# Mutating a nanobody against a DUF4258 protein

The target is a DUF4258 domain-containing protein from the TACK group.

Target sequence: MGIKEIDFTAHAKEKLKRLMGLGVTKEKVLEIIRNPEKIVYGRYGRRIAQGLLTGELVLRIVYEENEKILVITVYPCRRERYK

Starting nanobody, numbered sequentially rather than by an antibody scheme: QVQLVESGGGLVQAGGSLRLSCAASGRSISDFAMGWFRQAQGKEREFVATIIDSNGRTYYTNSVKGRFTISRDDATNTVYLQMNSLKPEDTAIYYCAAAGEIIRRKIYEASAYDYWGQGTQVTVSS

Every structure here, and every gain, loss or lack of change, is computed rather than measured.

## K106Y

The starting nanobody is our first reference. In its CDR3 loop, K106 hydrogen-bonds to the backbone of target K83. What happens when tyrosine takes its place?

The mutation is predicted to weaken binding, so K106 stays. The tyrosine finds no lasting contact, and binder R57 also loses its hydrogen bond to target I33. A flexible lysine probably reaches the target backbone more easily than a rigid ring can.

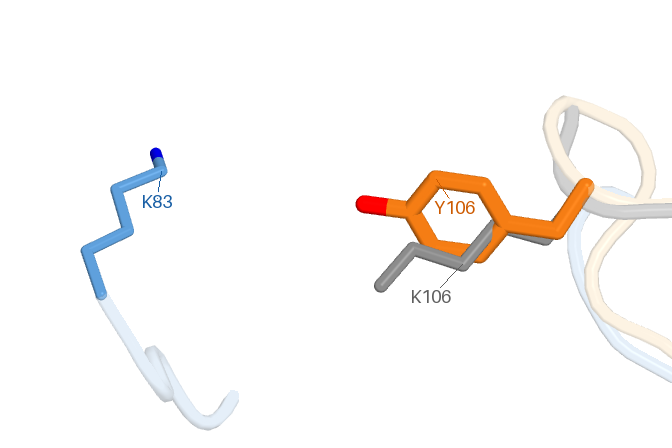
K106Y beside target K83, with the old side chain in gray, the new one in orange and target residues in blue. Here and below, any dashes link polar atoms that lie close in one sampled model; the text counts only contacts that most of the models share.

## I52L

I52, in CDR2, makes a backbone hydrogen bond with target Y41. Does it matter if leucine moves the branch point of the side chain?

Predicted binding is about the same, and the reference keeps I52. Leucine makes the same bond, which suggests that a side chain of similar size and character leaves the main chain where it was.

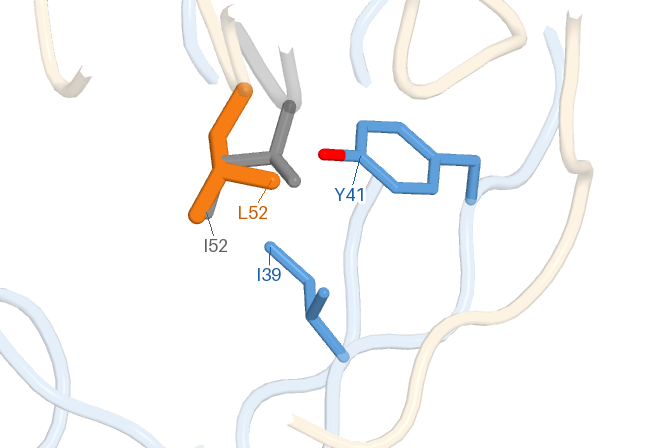
I52L with target I39 and Y41.

## R104G

In CDR3, R104 hydrogen-bonds to the backbone of target P36, pairs its own backbone with that of target E37, and rests against E37. What follows when glycine removes the side chain?

The design underperforms by a wide margin in silico and is dropped. It cannot be placed on the target with any confidence, so there are no new contacts to read. Losing the side chain while loosening the loop may remove an anchor.

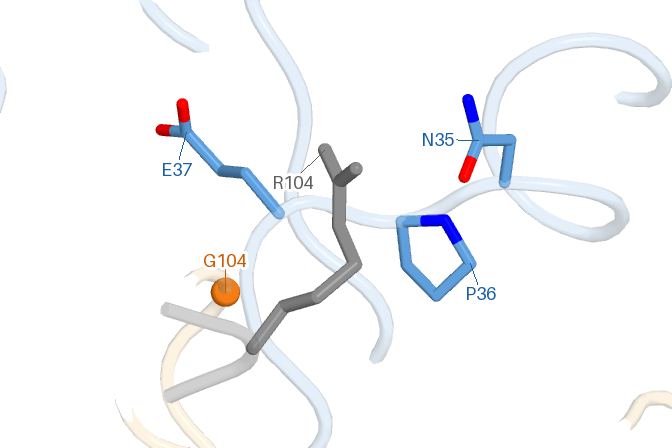
R104G with target N35, P36 and E37.

## S54D

S54, in CDR2, only grazes target K4. How does the design fare with a negatively charged aspartate here?

It comes out level with the reference in silico, and S54 stays. The aspartate forms a salt bridge with target K4 but also sits near the negative target E65. Attraction and repulsion may roughly cancel, a reminder to check every neighbor of a new charge.

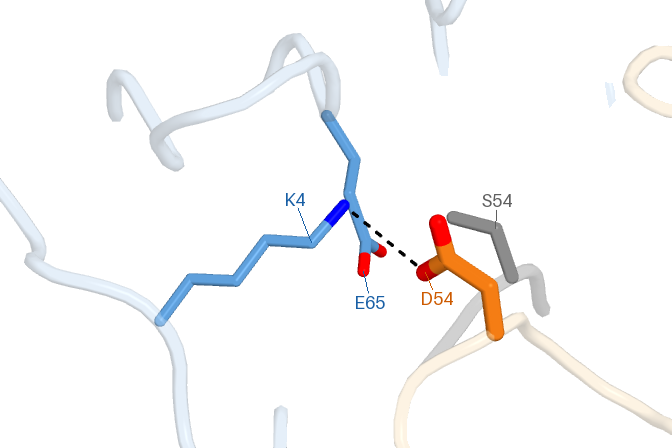
S54D with target K4 and E65.

## R57E

R57, also in CDR2, donates a hydrogen bond to the backbone of target I33. What does reversing its charge with glutamate do?

The reversal is predicted to weaken binding, so R57 is retained. The glutamate loses the bond and merely brushes target R34. The likely reason is that a backbone carbonyl needs a hydrogen-bond donor, which arginine supplies and a carboxylate cannot.

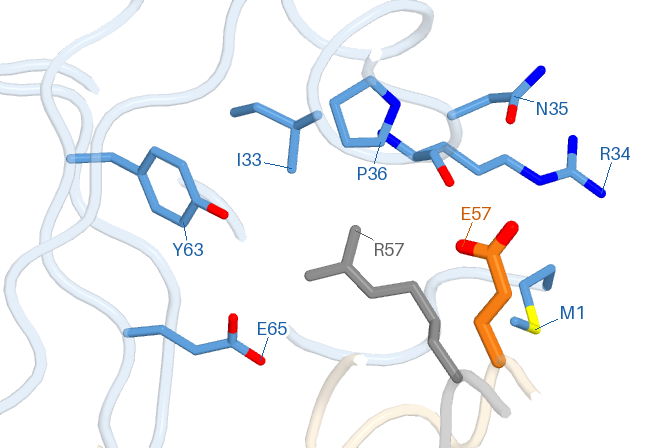
R57E with nearby target residues, including I33, R34 and N35.

## N55G

N55, in CDR2, lies against target K4 and hydrogen-bonds to target E65. What is the effect of trimming it to glycine?

There is little change in predicted binding, and the reference stands. Glycine makes only glancing contact with target M1 and E65, so the asparagine's interactions seem to be worth little. An exposed hydrogen bond often just replaces one made with water.

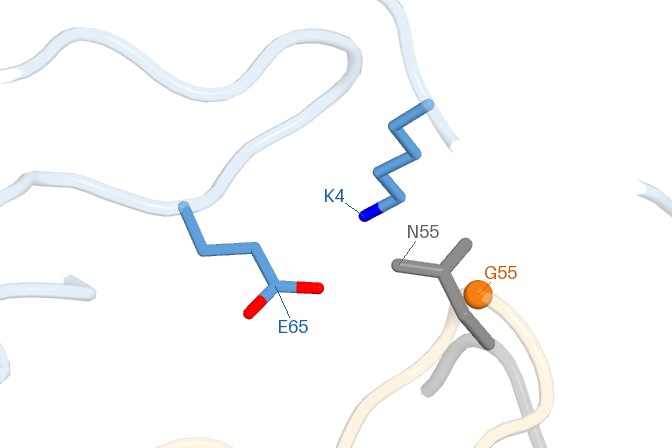
N55G with target K4 and E65.

## N55F

Suppose the same N55, with its contacts to target K4 and E65, becomes phenylalanine. How does an aromatic ring compare with the small amide?

This design outperforms the reference in silico and replaces it. F55 lies against target E65 and I69. Nearby, binder S54 gains a backbone hydrogen bond to target E65, and binder R57 settles against target R34. The ring probably covers nonpolar surface that asparagine and glycine leave open.

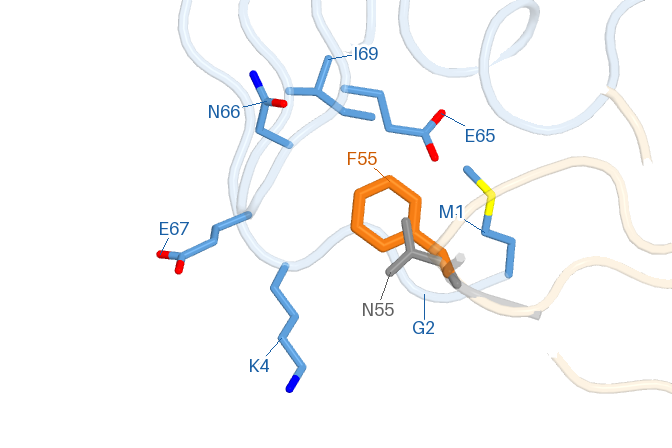
N55F with surrounding target residues, including K4, E65 and I69.

## S30E

In CDR1, S30 makes a backbone hydrogen bond with target R47. What comes of placing a glutamate beside that arginine?

The design underperforms the N55F reference in silico and is set aside. The backbone bond persists, but no salt bridge forms. Elsewhere, binder R57 and R104 lose their packing against target R34 and E37, respectively. The nanobody may shift a little, though the local contacts do not explain the loss.

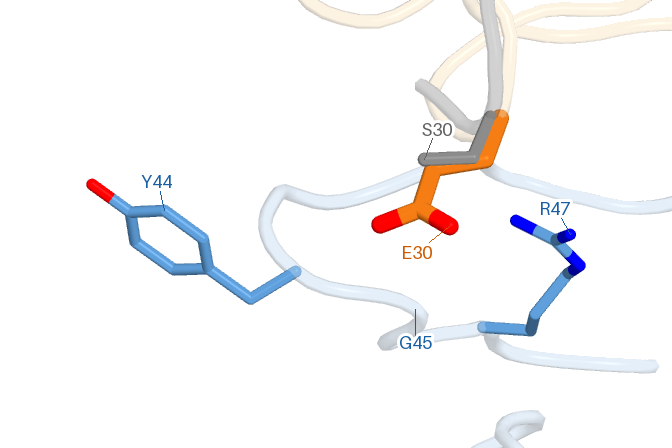
S30E with target Y44, G45 and R47.

## I102W

I102, in CDR3, pairs backbone to backbone with I39 in a target strand. What happens when the much larger tryptophan replaces it?

The mutation is predicted to strengthen binding, and the reference becomes N55F/I102W. W102 keeps the backbone bond and spreads over target P36, I39 and Y41. Binder F55 also gains contact with target E67 and K68, while binder R57 loses its packing against target R34. The broad indole plausibly helps by burying nonpolar surface beside the paired backbones.

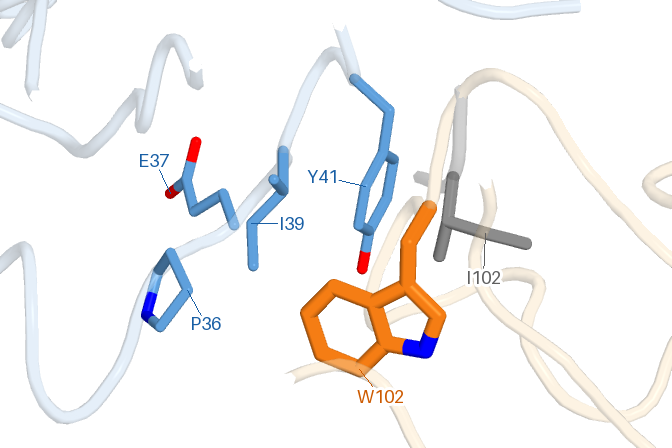
I102W with target P36, E37, I39 and Y41.

## F55R

Binder F55 now nestles among target G2, I3, E65, E67, K68 and I69, a mix of nonpolar and charged residues. How does arginine suit this patch?

It underperforms in silico, so F55 remains. The arginine touches target M1 and E65 and forms a salt bridge with E65, but the ring's other contacts disappear, as does the hydrogen bonding from binder S54 to target E65. The charge pair apparently cannot repay those losses.

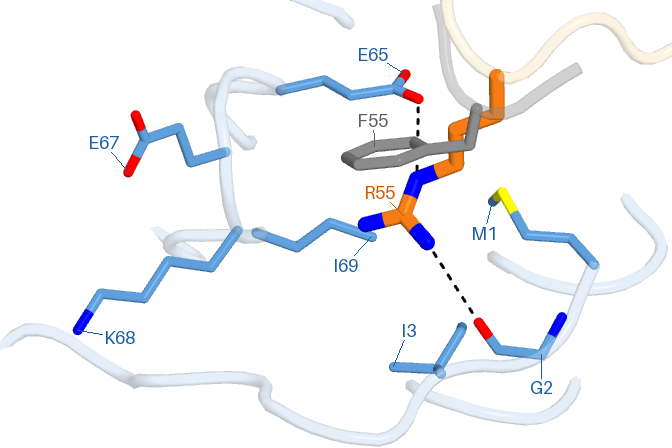
F55R with nearby target residues, including M1, I3, E65 and I69.

## E101W

E101, in CDR3, forms a salt bridge with target K38 and leans on target V40. What does exchanging it for tryptophan do?

The exchange is predicted to weaken binding and is not carried forward. W101 rests against both target residues, without the salt bridge. The bulky ring may fit this strand surface too poorly to make up for the lost charge pair, although the contacts alone do not settle the cause.

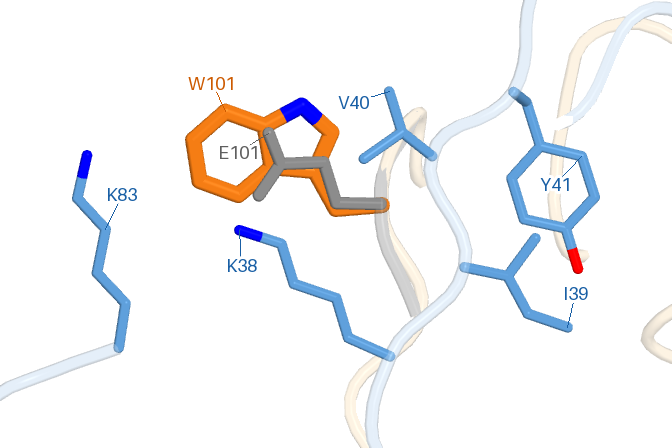
E101W with nearby target residues, including K38, V40 and K83.

## R104T

In the current reference, binder R104 hydrogen-bonds to target N35 and the backbones of P36 and E37, and lies against E37. How does a short, polar threonine compare?

Predicted binding weakens sharply, and R104 stays. Threonine preserves the contacts with target P36 and E37 but loses the bond to N35, and binder W102 slips off target P36. These changes look modest for so large a drop. Side-chain length, or positive charge near the acidic target E37, may matter more than the contacts reveal.

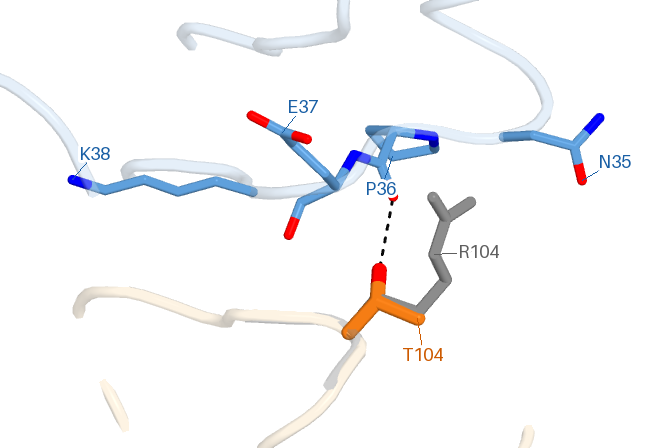
R104T with target N35, P36, E37 and K38.

## S30M

Binder S30 still meets target R47 through a backbone hydrogen bond. What difference does a long, uncharged methionine make?

Essentially none appears in silico, and serine is kept. M30 makes the same backbone bond and adds nothing else, suggesting that its side chain finds no useful surface to cover.

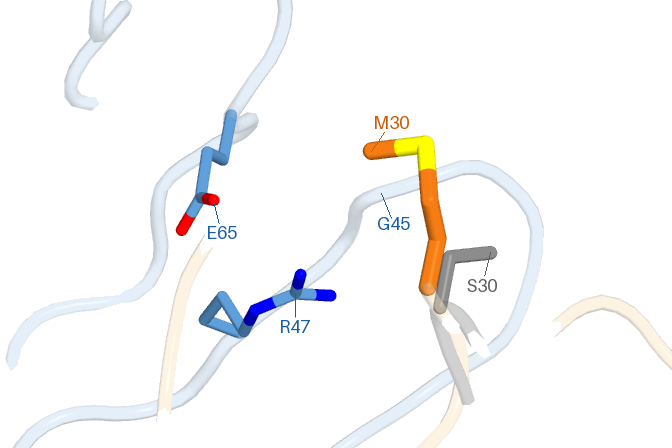
S30M with target G45, R47 and E65.

## S30D

Aspartate brings a negative charge on a short side chain. What happens when it replaces binder S30, beside the backbone bond to target R47?

Predicted binding holds steady, and the reference is unchanged. D30 keeps the bond and forms a salt bridge with target R47, but it also approaches target E65. As at binder position 54, repulsion from that glutamate may offset the new attraction.

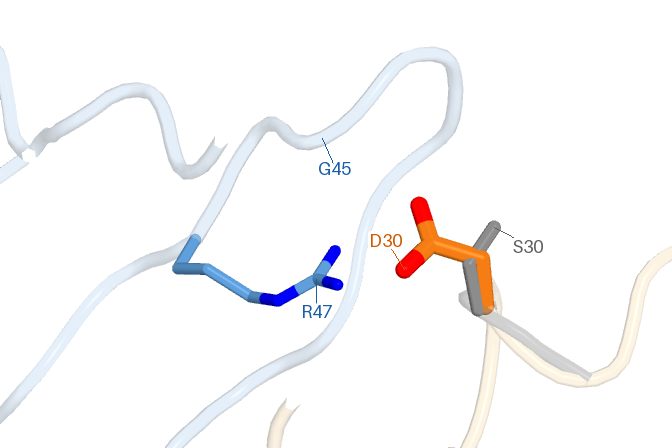
S30D with target G45 and R47.

## E101I

Return to binder E101, with its salt bridge to target K38 and its contact with target V40. How does a branched, nonpolar isoleucine fare here?

The design outperforms the reference in silico, so E101I joins N55F and I102W. I101 gives up the salt bridge and sits against target K38 and V40. Tryptophan touches the same residues with the opposite outcome, so shape is the likely difference. Isoleucine is compact and favors an extended backbone, which may help CDR3 pair with the target strand.

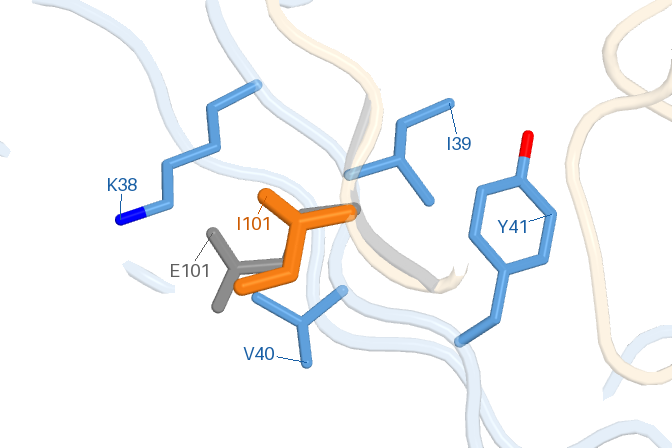
E101I with target K38, I39, V40 and Y41.

## R104K

Binder R104 now hydrogen-bonds along target N35, P36 and E37 and presses against N35 and E37. What if lysine carries the positive charge instead?

The two designs perform about equally in silico, and arginine is retained. Lysine keeps a hydrogen bond to target N35 and the backbone pairing and packing with E37, though it loses the bonds to the N35 and P36 backbones. Set beside glycine and threonine, this suggests that a long, positive side chain is the main requirement.

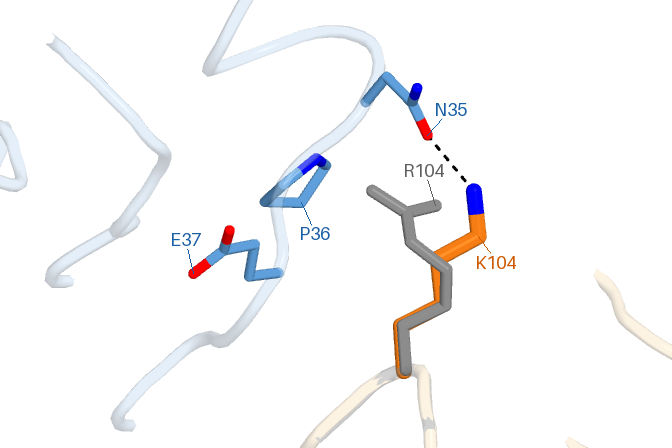
R104K with target N35, P36 and E37.

## F55N

In this reference, binder F55 contacts target I3, E65, K68 and I69. With CDR3 now altered, what does restoring the original asparagine do?

The reversion is predicted to weaken binding, so F55 stays. Asparagine touches target I3 and hydrogen-bonds to E65, but it misses K68 and I69, and binder S54 loses its backbone bond to target E65. The ring's broader packing seems to count alongside the CDR3 mutations too.

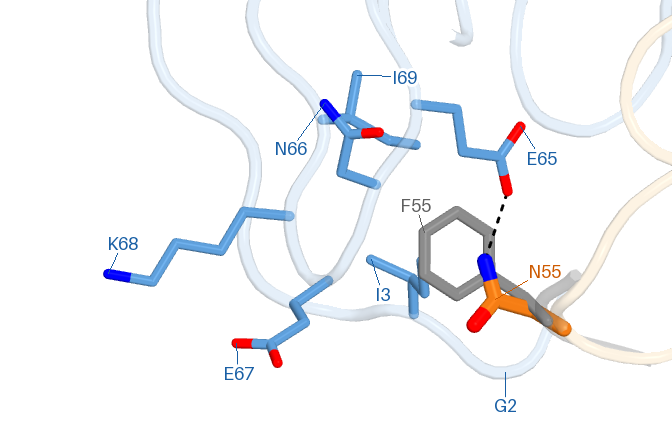
F55N with nearby target residues, including I3, E65, K68 and I69.

## F55V

Valine is nonpolar like phenylalanine, but smaller and branched. How does it do in place of binder F55, against target I3, E65, K68 and I69?

It underperforms in silico and is not adopted. V55 contacts target M1 and K4 instead, and the backbone bond from binder S54 to target E65 is again lost. Nonpolar character alone appears insufficient without the reach and flat face of the ring.

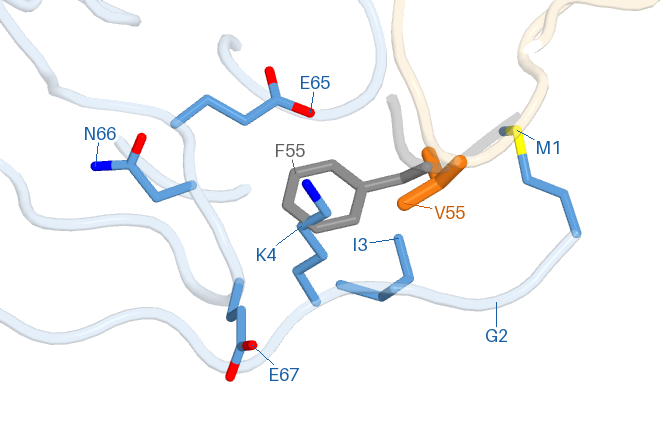
F55V with nearby target residues, including M1, I3, K4 and E65.

## N55F/E101I/I102W

The best design overall carries N55F/E101I/I102W. It far outperforms the starting nanobody in silico, and its interface is predicted with confidence.

Final sequence: QVQLVESGGGLVQAGGSLRLSCAASGRSISDFAMGWFRQAQGKEREFVATIIDSFGRTYYTNSVKGRFTISRDDATNTVYLQMNSLKPEDTAIYYCAAAGIWIRRKIYEASAYDYWGQGTQVTVSS

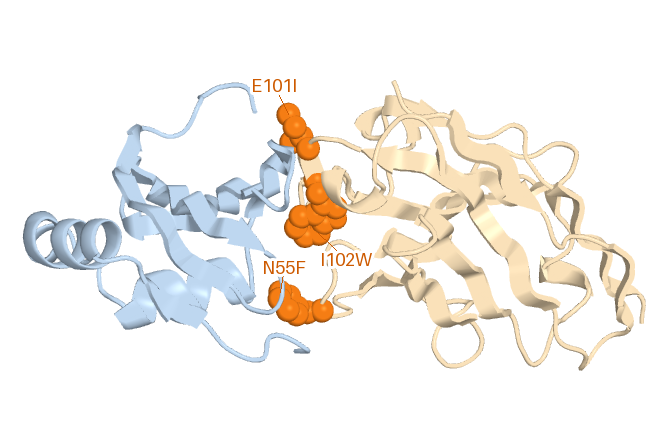
The whole final complex, with the target in pale blue, the binder in pale orange and the side chains changed by N55F/E101I/I102W as orange spheres.

## What does this target want from a binder?

The predictions favor a CDR3 that runs along the target strand, with binder positions 100, 102 and 104 pairing backbone to backbone with target Y41, I39 and E37. On that frame, they prefer a compact, nonpolar isoleucine at 101 against target K38 and V40, and a broad tryptophan at 102 over target P36 and I39. Position 104 is the most sensitive of those tried and calls for a long, positive side chain, either arginine or lysine.

In CDR2, they favor phenylalanine at 55, against target I3, E65, K68 and I69, and a hydrogen-bond donor such as arginine at 57, facing the backbone of target I33 and R34. Binder positions 30 and 52 make backbone bonds and gain nothing from the side chains tried.

Above all, the predictions argue against glycine or threonine at binder position 104. They also disfavor glutamate at 30 or 57, tryptophan at 101, tyrosine at 106, and giving up the ring at 55. New salt bridges near target E65 bring no predicted benefit, whereas each mutation carried forward fits a nonpolar side chain of suitable shape against the target.